Researcher: This site mixes charged side chains, exposed aromatic rings and glycines that offer little but backbone. How does a nanobody match such an uneven surface? The target is a CHC2-type zinc finger domain-containing protein from Bacteroidetes bacterium 4484_276.

Target sequence: MEIKEIKHSLSIETVLQHYNLKPNKNQMINCPFHKDDKPSLKIYPKTNSFNCFGCDTGGDQIEFIQLKEKCNNFIAS

Starting nanobody: QVQLQESGGGLVQPGGSLRLSCAASGSGFSDYRLGWYRQPPGKQREWVATILIDDETDYADSVKGRFAISRDNAKNTVYLQMNDLKPEDTAVYYCNALRRLRRSWGQGTQVTVSS

Here is the predicted structure of the unmutated complex.
């Protein structure tokens, strides 16, 4: 399955659910990519994208996975 | 990579309007997620507005209904139309561009709202 086909079949909501991240009513989570004590990462379901207003991180659902797996691999090693 | 240059700041009375521009150089402008941030005097930088690659827009609550972000891909330019300006809007305004996990910032333009 090509990356284009994966983008069509995988929503950012599904990605967030996989990582046990639940957006609040304003479509925000605490950013998992920097230390933050308040929600600063916004989810845009229409474009399957996110943007963190605190730390310059953002992208689509595939880039979210890439960043999250990078963080998980670093912690595991 | 993209280089960004803001313009259009200045001194304006409360209730007035300004239009900020941010000219981008480099390739791939239409693929960037673009935004405006501001840093009020003595405060941390705060988000103002974002325009996504499909032209969906989003705004901080403090500026909804007064500010409008737009872009012109032919001119490689993003705009912030600011109406009904208040003293609280005084800040250095920065544009930014995000693509492939990389964010670039402009140098900023000063907006001062004062009687």

Modeller: It needs to pair charges, cover rings and satisfy backbone polar groups together. All structures and binding effects here are inferred by computation, not observed. Numbering is sequential along each chain, with no antibody scheme.

Researcher: The first design combines Glu56Tyr in CDR2 with Leu98Val in CDR3. Glu56 grazes the target's Tyr44 and Lys46, while Leu98 rests on its Gly58.

Modeller: The pair comes out far behind the start in the prediction, with no reliable placement on the target. Valine shortens the reach and tyrosine adds bulk, but their effects cannot be separated.

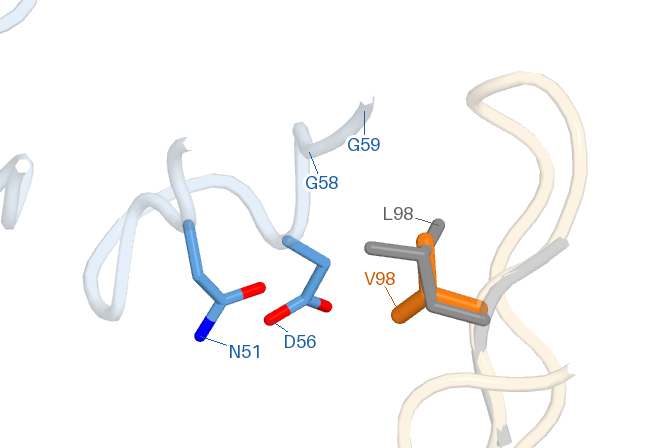
Leu98Val near the target's Asn51, Asp56, Gly58 and Gly59, with the old side chain gray, the new one orange and target residues blue. In every panel, a dashed line is a polar contact in that particular model; the text follows the consensus of the predictions, so the two can differ.

Researcher: What about Arg33Lys in CDR1, where arginine lies against the target's Gly59?

Modeller: That is predicted to impair binding, and the binding geometry becomes uncertain. Positive charge alone is apparently not what this position supplies.

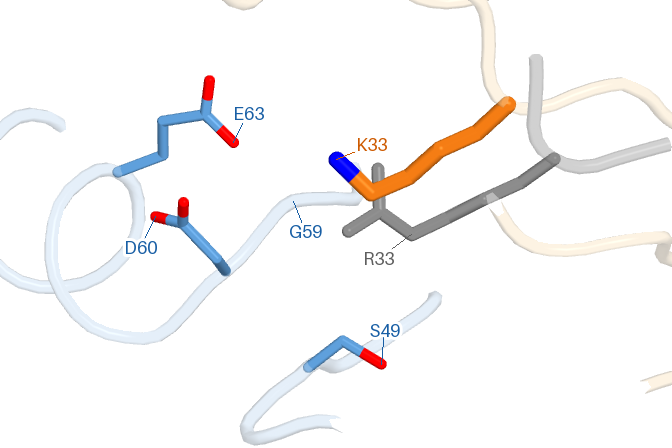
Arg33Lys with the target's Ser49, Gly59, Asp60 and Glu63.

Researcher: Next come Thr50Asp in CDR2 and Arg100Ile in CDR3. Thr50 brushes the target's Asn51 and Phe53, and Arg100 just reaches its Glu63.

Modeller: This design is far less likely to bind, by the model, which finds no dependable arrangement. A carboxylate beside a ring could be costly, as could losing a positive charge near glutamate.

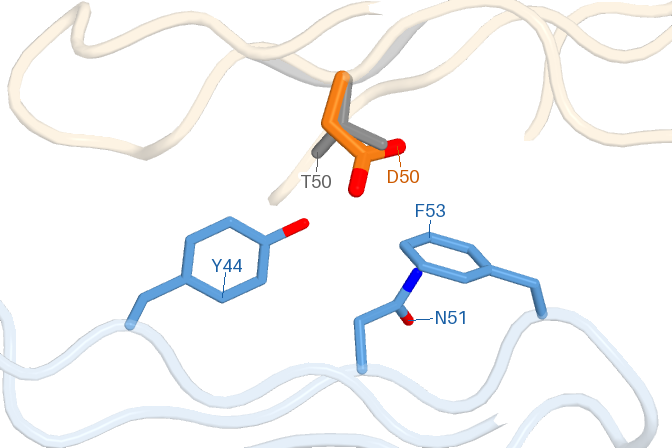
Thr50Asp, laid onto the earlier design's pose, with the target's Tyr44, Asn51 and Phe53.

Researcher: And Glu56Gln with Leu101Asn? Glu56 makes only glancing contact, while Leu101 in CDR3 leans on the target's helical Glu63 and Leu67.

Modeller: Together they are predicted to improve binding, and this becomes the current lead. Gln56 remains peripheral. Asn101 meets the target's Thr57, pairs backbone to backbone with Gly58, and hydrogen bonds to the main chain of Gly58 and Glu63. The binder's Leu98, Arg100 and Arg103 also gain contacts, though its Trp105 stops resting on the target's Asp56. The new hydrogen bonds plausibly anchor CDR3, but neither substitution is tested alone.

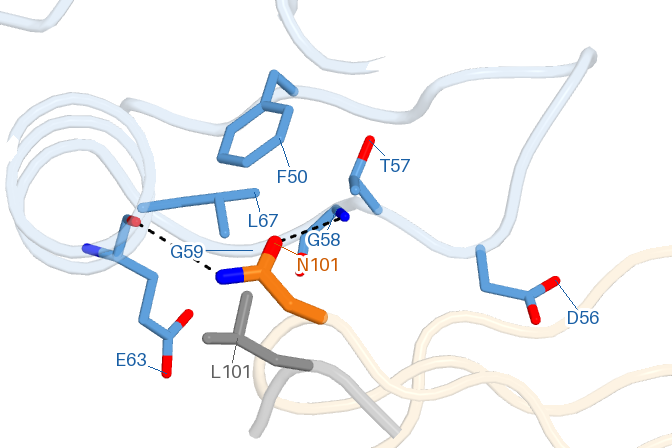
Leu101Asn with the target's Thr57, Gly58, Glu63 and Leu67.

Researcher: On that lead, what does Arg33His do to the contact with the target's Gly59?

Modeller: It comes out about level in the prediction, so the lead stands. Histidine only skims the target's Ser49, suggesting that arginine's contact is dispensable here.

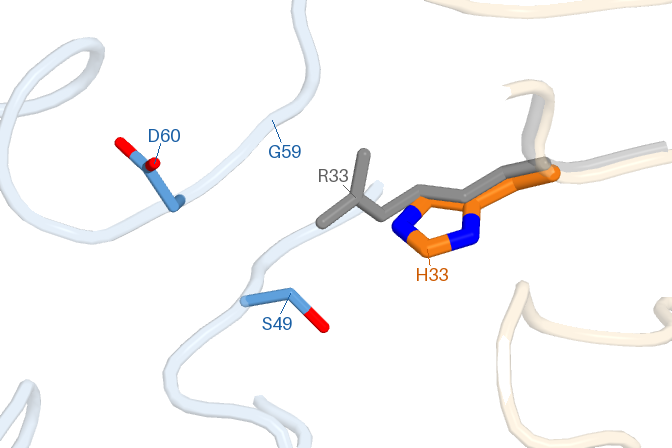
Arg33His with the target's Ser49, Gly59 and Asp60.

Researcher: The binder's Leu98 now nestles against the target's Asn51, Thr57 and Gly58. How does Leu98Tyr fare?

Modeller: It is predicted to diminish binding sharply, leaving no trustworthy pose. A rigid phenol ring is probably too large for a space so close to the target's backbone.

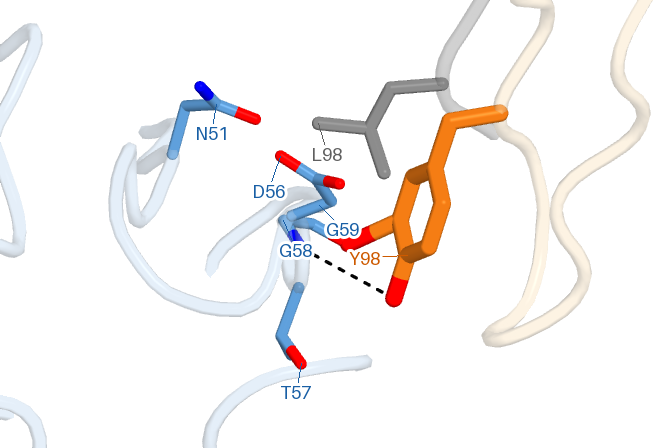
Leu98Tyr with the target's Asn51, Thr57 and Gly58.

Researcher: Then Arg33Met, again replacing the arginine beside the target's Gly59?

Modeller: That design comes out ahead in the prediction and becomes the current lead. Met33 settles against the target's Asn51, and the binder's Asn101 picks up the target's Leu67. A flexible, uncharged chain may fit here better than the charged residues or the histidine ring.

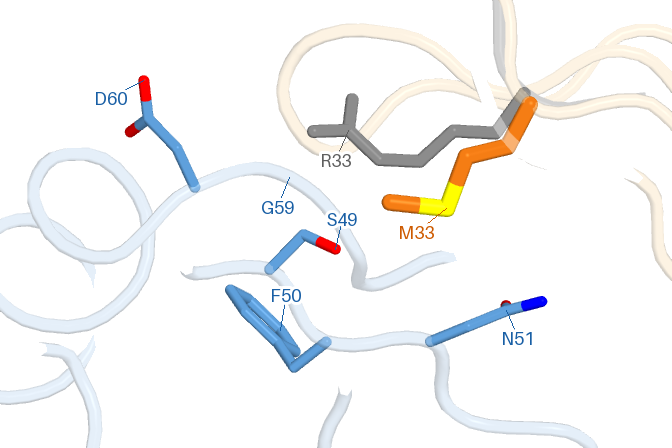
Arg33Met with the target's Ser49, Asn51 and Gly59.

Researcher: Asp58 in CDR2 forms a salt bridge with the target's Lys42, and both touches and hydrogen bonds to its Tyr44. What follows from Asp58Ser?

Modeller: Binding is less likely, by the model. Serine keeps the hydrogen bond but loses the salt bridge and the packing, so the hydrogen bond alone seems insufficient.

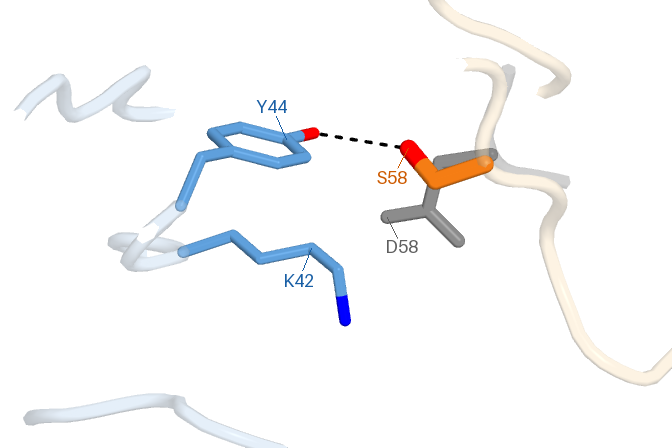
Asp58Ser with the target's Lys42 and Tyr44.

Researcher: Nearby, the binder's Asp54 pairs with the target's Lys46 and sits against its Thr47. What about Asp54Leu?

Modeller: The prediction puts it behind the current lead. Leucine still meets Thr47 but cannot complement the lysine's charge, which likely explains the loss.

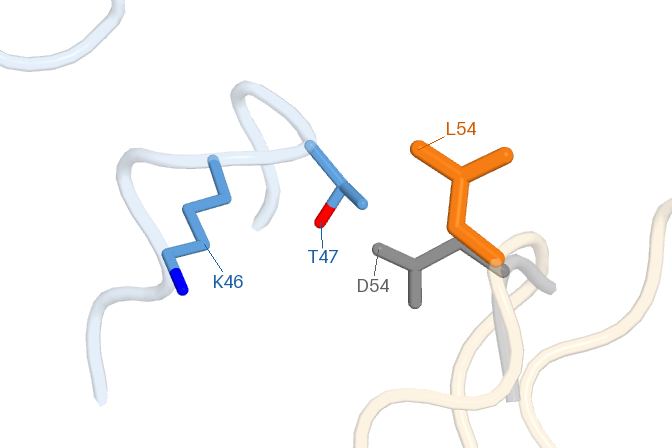
Asp54Leu with the target's Lys46 and Thr47.

Researcher: The binder's Thr50 lies just within reach of the target's Tyr44, Asn51 and Phe53. How does Thr50Tyr compare?

Modeller: It is predicted to impair binding severely. Tyrosine presses against Asn51, while the binder's Met33 loses its contact with that residue. The ring may crowd an already occupied space.

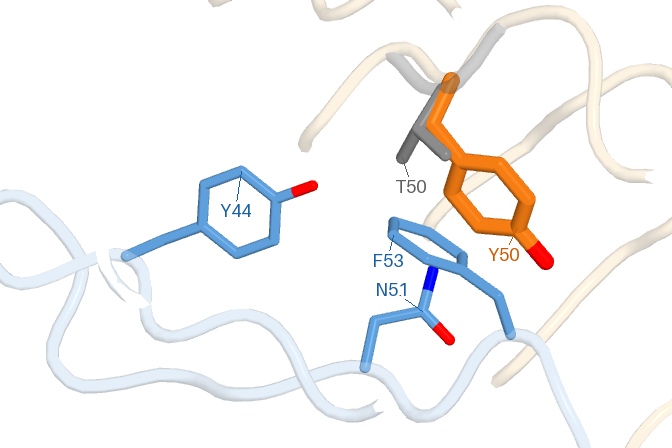
Thr50Tyr with the target's Tyr44, Asn51 and Phe53.

Researcher: Consider Leu98Ile with Asn101Ile. Leu98 covers the target's Asn51, Thr57 and Gly58. Asn101 hydrogen bonds to its Gly58 and touches Thr57, Glu63 and Leu67.

Modeller: These come out far behind in the prediction. Ile98 retains only Gly58, and Ile101 only Glu63. The hydrogen bonds to Gly58 disappear, as does a salt bridge from the binder's Arg100 to Glu63. Branching near the backbone may distort CDR3, though either substitution could be responsible.

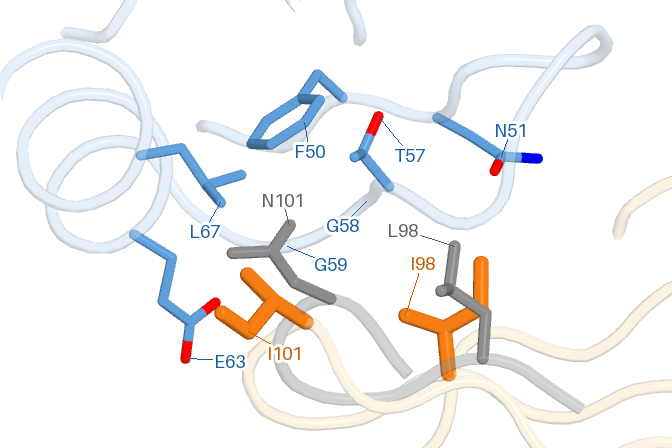
Leu98Ile and Asn101Ile with the target's Asn51, Thr57, Gly58 and Glu63.

Researcher: What about Arg100Pro alone, where arginine lies along the target's Glu63 and forms that salt bridge?

Modeller: It is predicted to diminish binding. Proline touches Glu63 without pairing with its charge. The binder's Asn101 also loses the target's Thr57, and Arg103 loses its salt bridge to the target's Asp56, so an altered loop shape may add to the cost.

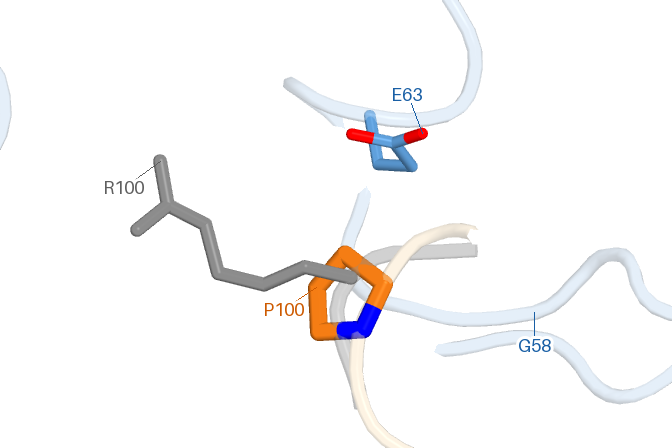
Arg100Pro with the target's Gly58 and Glu63.

Researcher: And Thr50Gln, replacing those light contacts with the target's Tyr44, Asn51 and Phe53?

Modeller: By the model, it is less likely to bind. Yet glutamine lies against Tyr44 and Asn51 and hydrogen bonds to both, so the contacts do not explain the result. Every replacement tried here is larger or charged, hinting that small and neutral fits best.

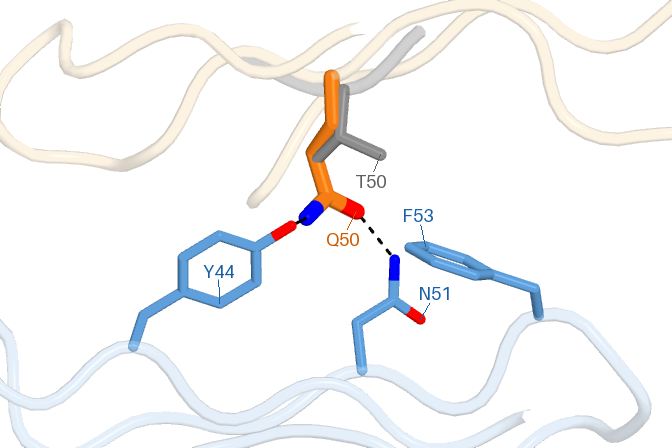
Thr50Gln with the target's Tyr44, Asn51 and Phe53.

Researcher: Leu98Gln puts an amide where leucine meets the target's Asn51, Thr57 and Gly58. What happens?

Modeller: The design falls far behind in the prediction. Gln98 touches Gly58 and hydrogen bonds to its backbone, and the binder's Tyr37 gains a hydrogen bond to Asn51. However, the binder's Arg100 lets go of the target's Glu63, and Asn101 of Thr57. Leucine's particular nonpolar shape probably keeps the neighboring loop seated.

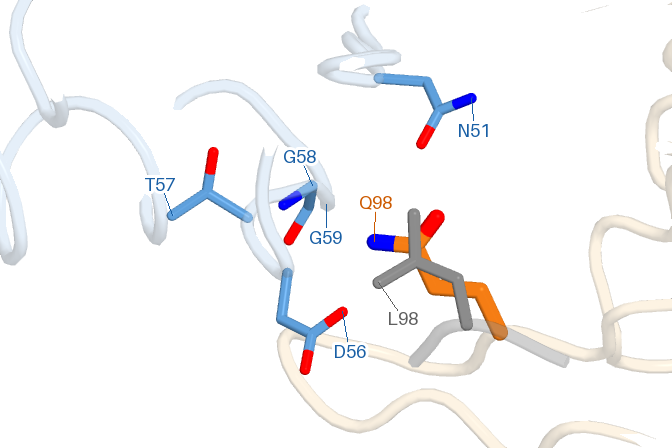
Leu98Gln with the target's Asn51, Thr57 and Gly58.

Researcher: Arg103 in CDR3 hydrogen bonds to the target's Asn51 and the backbone of Cys52 and Cys55, and lies against Asp56 with a salt bridge. What does Arg103Lys do?

Modeller: It is predicted to boost binding, giving a new current lead. Lysine keeps those contacts except the salt bridge. The binder's Arg102 gains a main-chain hydrogen bond with the target's Asp56, while Asn101 loses the target's Leu67. The compact ammonium group may let the two backbones align more closely.

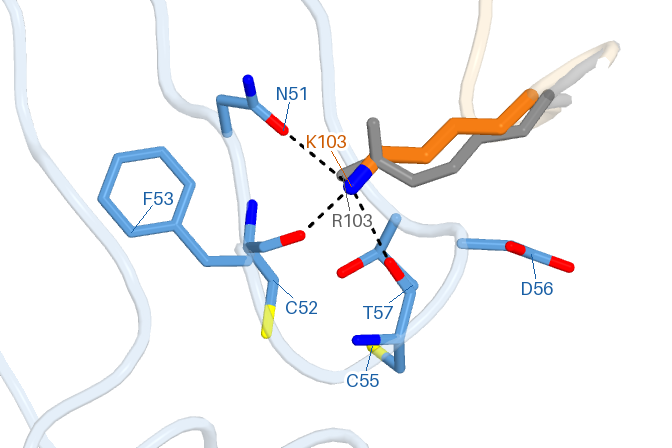
Arg103Lys with the target's Asn51, Cys52, Cys55 and Asp56.

Researcher: How about Arg100Asp with Asn101Leu? Arg100 pairs with the target's Glu63, while Asn101 touches its Thr57 and bonds to the backbone of Gly58 and Glu63.

Modeller: The combination is predicted to impair binding. Asp100 brings negative charge close to Glu63, and Leu101 rests on Glu63 and Leu67 without those hydrogen bonds. The binder's Leu98 loses the target's Asn51, and Arg102 loses its backbone bond. Repulsion and lost anchoring are both plausible causes.

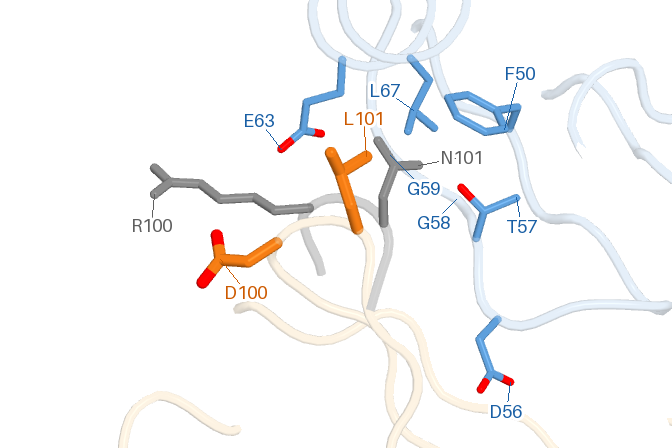
Arg100Asp and Asn101Leu with the target's Thr57, Gly58, Glu63 and Leu67.

Researcher: Which design is best overall?

Modeller: The one carrying Arg33Met, Glu56Gln, Leu101Asn and Arg103Lys. It comes out far ahead of the start in the prediction, with a confidently modelled interface.

Final nanobody: QVQLQESGGGLVQPGGSLRLSCAASGSGFSDYMLGWYRQPPGKQREWVATILIDDQTDYADSVKGRFAISRDNAKNTVYLQMNDLKPEDTAVYYCNALRRNRKSWGQGTQVTVSS

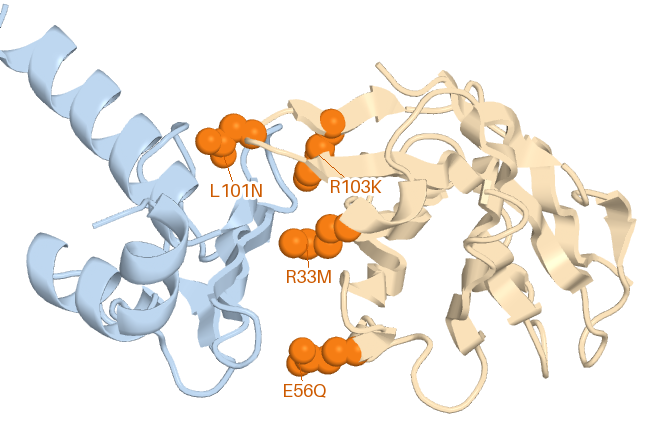
The whole final complex, with the target pale blue, the binder pale orange and side chains that differ from the start as orange spheres.

Researcher: So what does this target want from a binder?

Modeller: The predictions favor a CDR3 that follows the target's exposed backbone. That means leucine at 98 against the target's Asn51 and Gly58, arginine at 100 opposite Glu63, and lysine at 103 bonding to Asn51, Cys52 and Cys55. Asparagine at 101 bonds to Gly58, though its support comes from paired substitutions.

In CDR2, they favor aspartates at 54 and 58 facing the target's Lys46 and Lys42, and a small neutral residue at 50. Methionine is preferred at 33, although it is not among the final design's main contacts. The binder's Leu52 covers the target's Tyr44, and its framework Tyr37 and Trp47 cover Phe53, but these positions are not varied.

The predictions argue against bulk at binder position 50, aromatic or polar replacements at 98, proline or negative charge at 100, and neutralizing either aspartate. Extra hydrogen bonds seem to help only when the surrounding fit is preserved.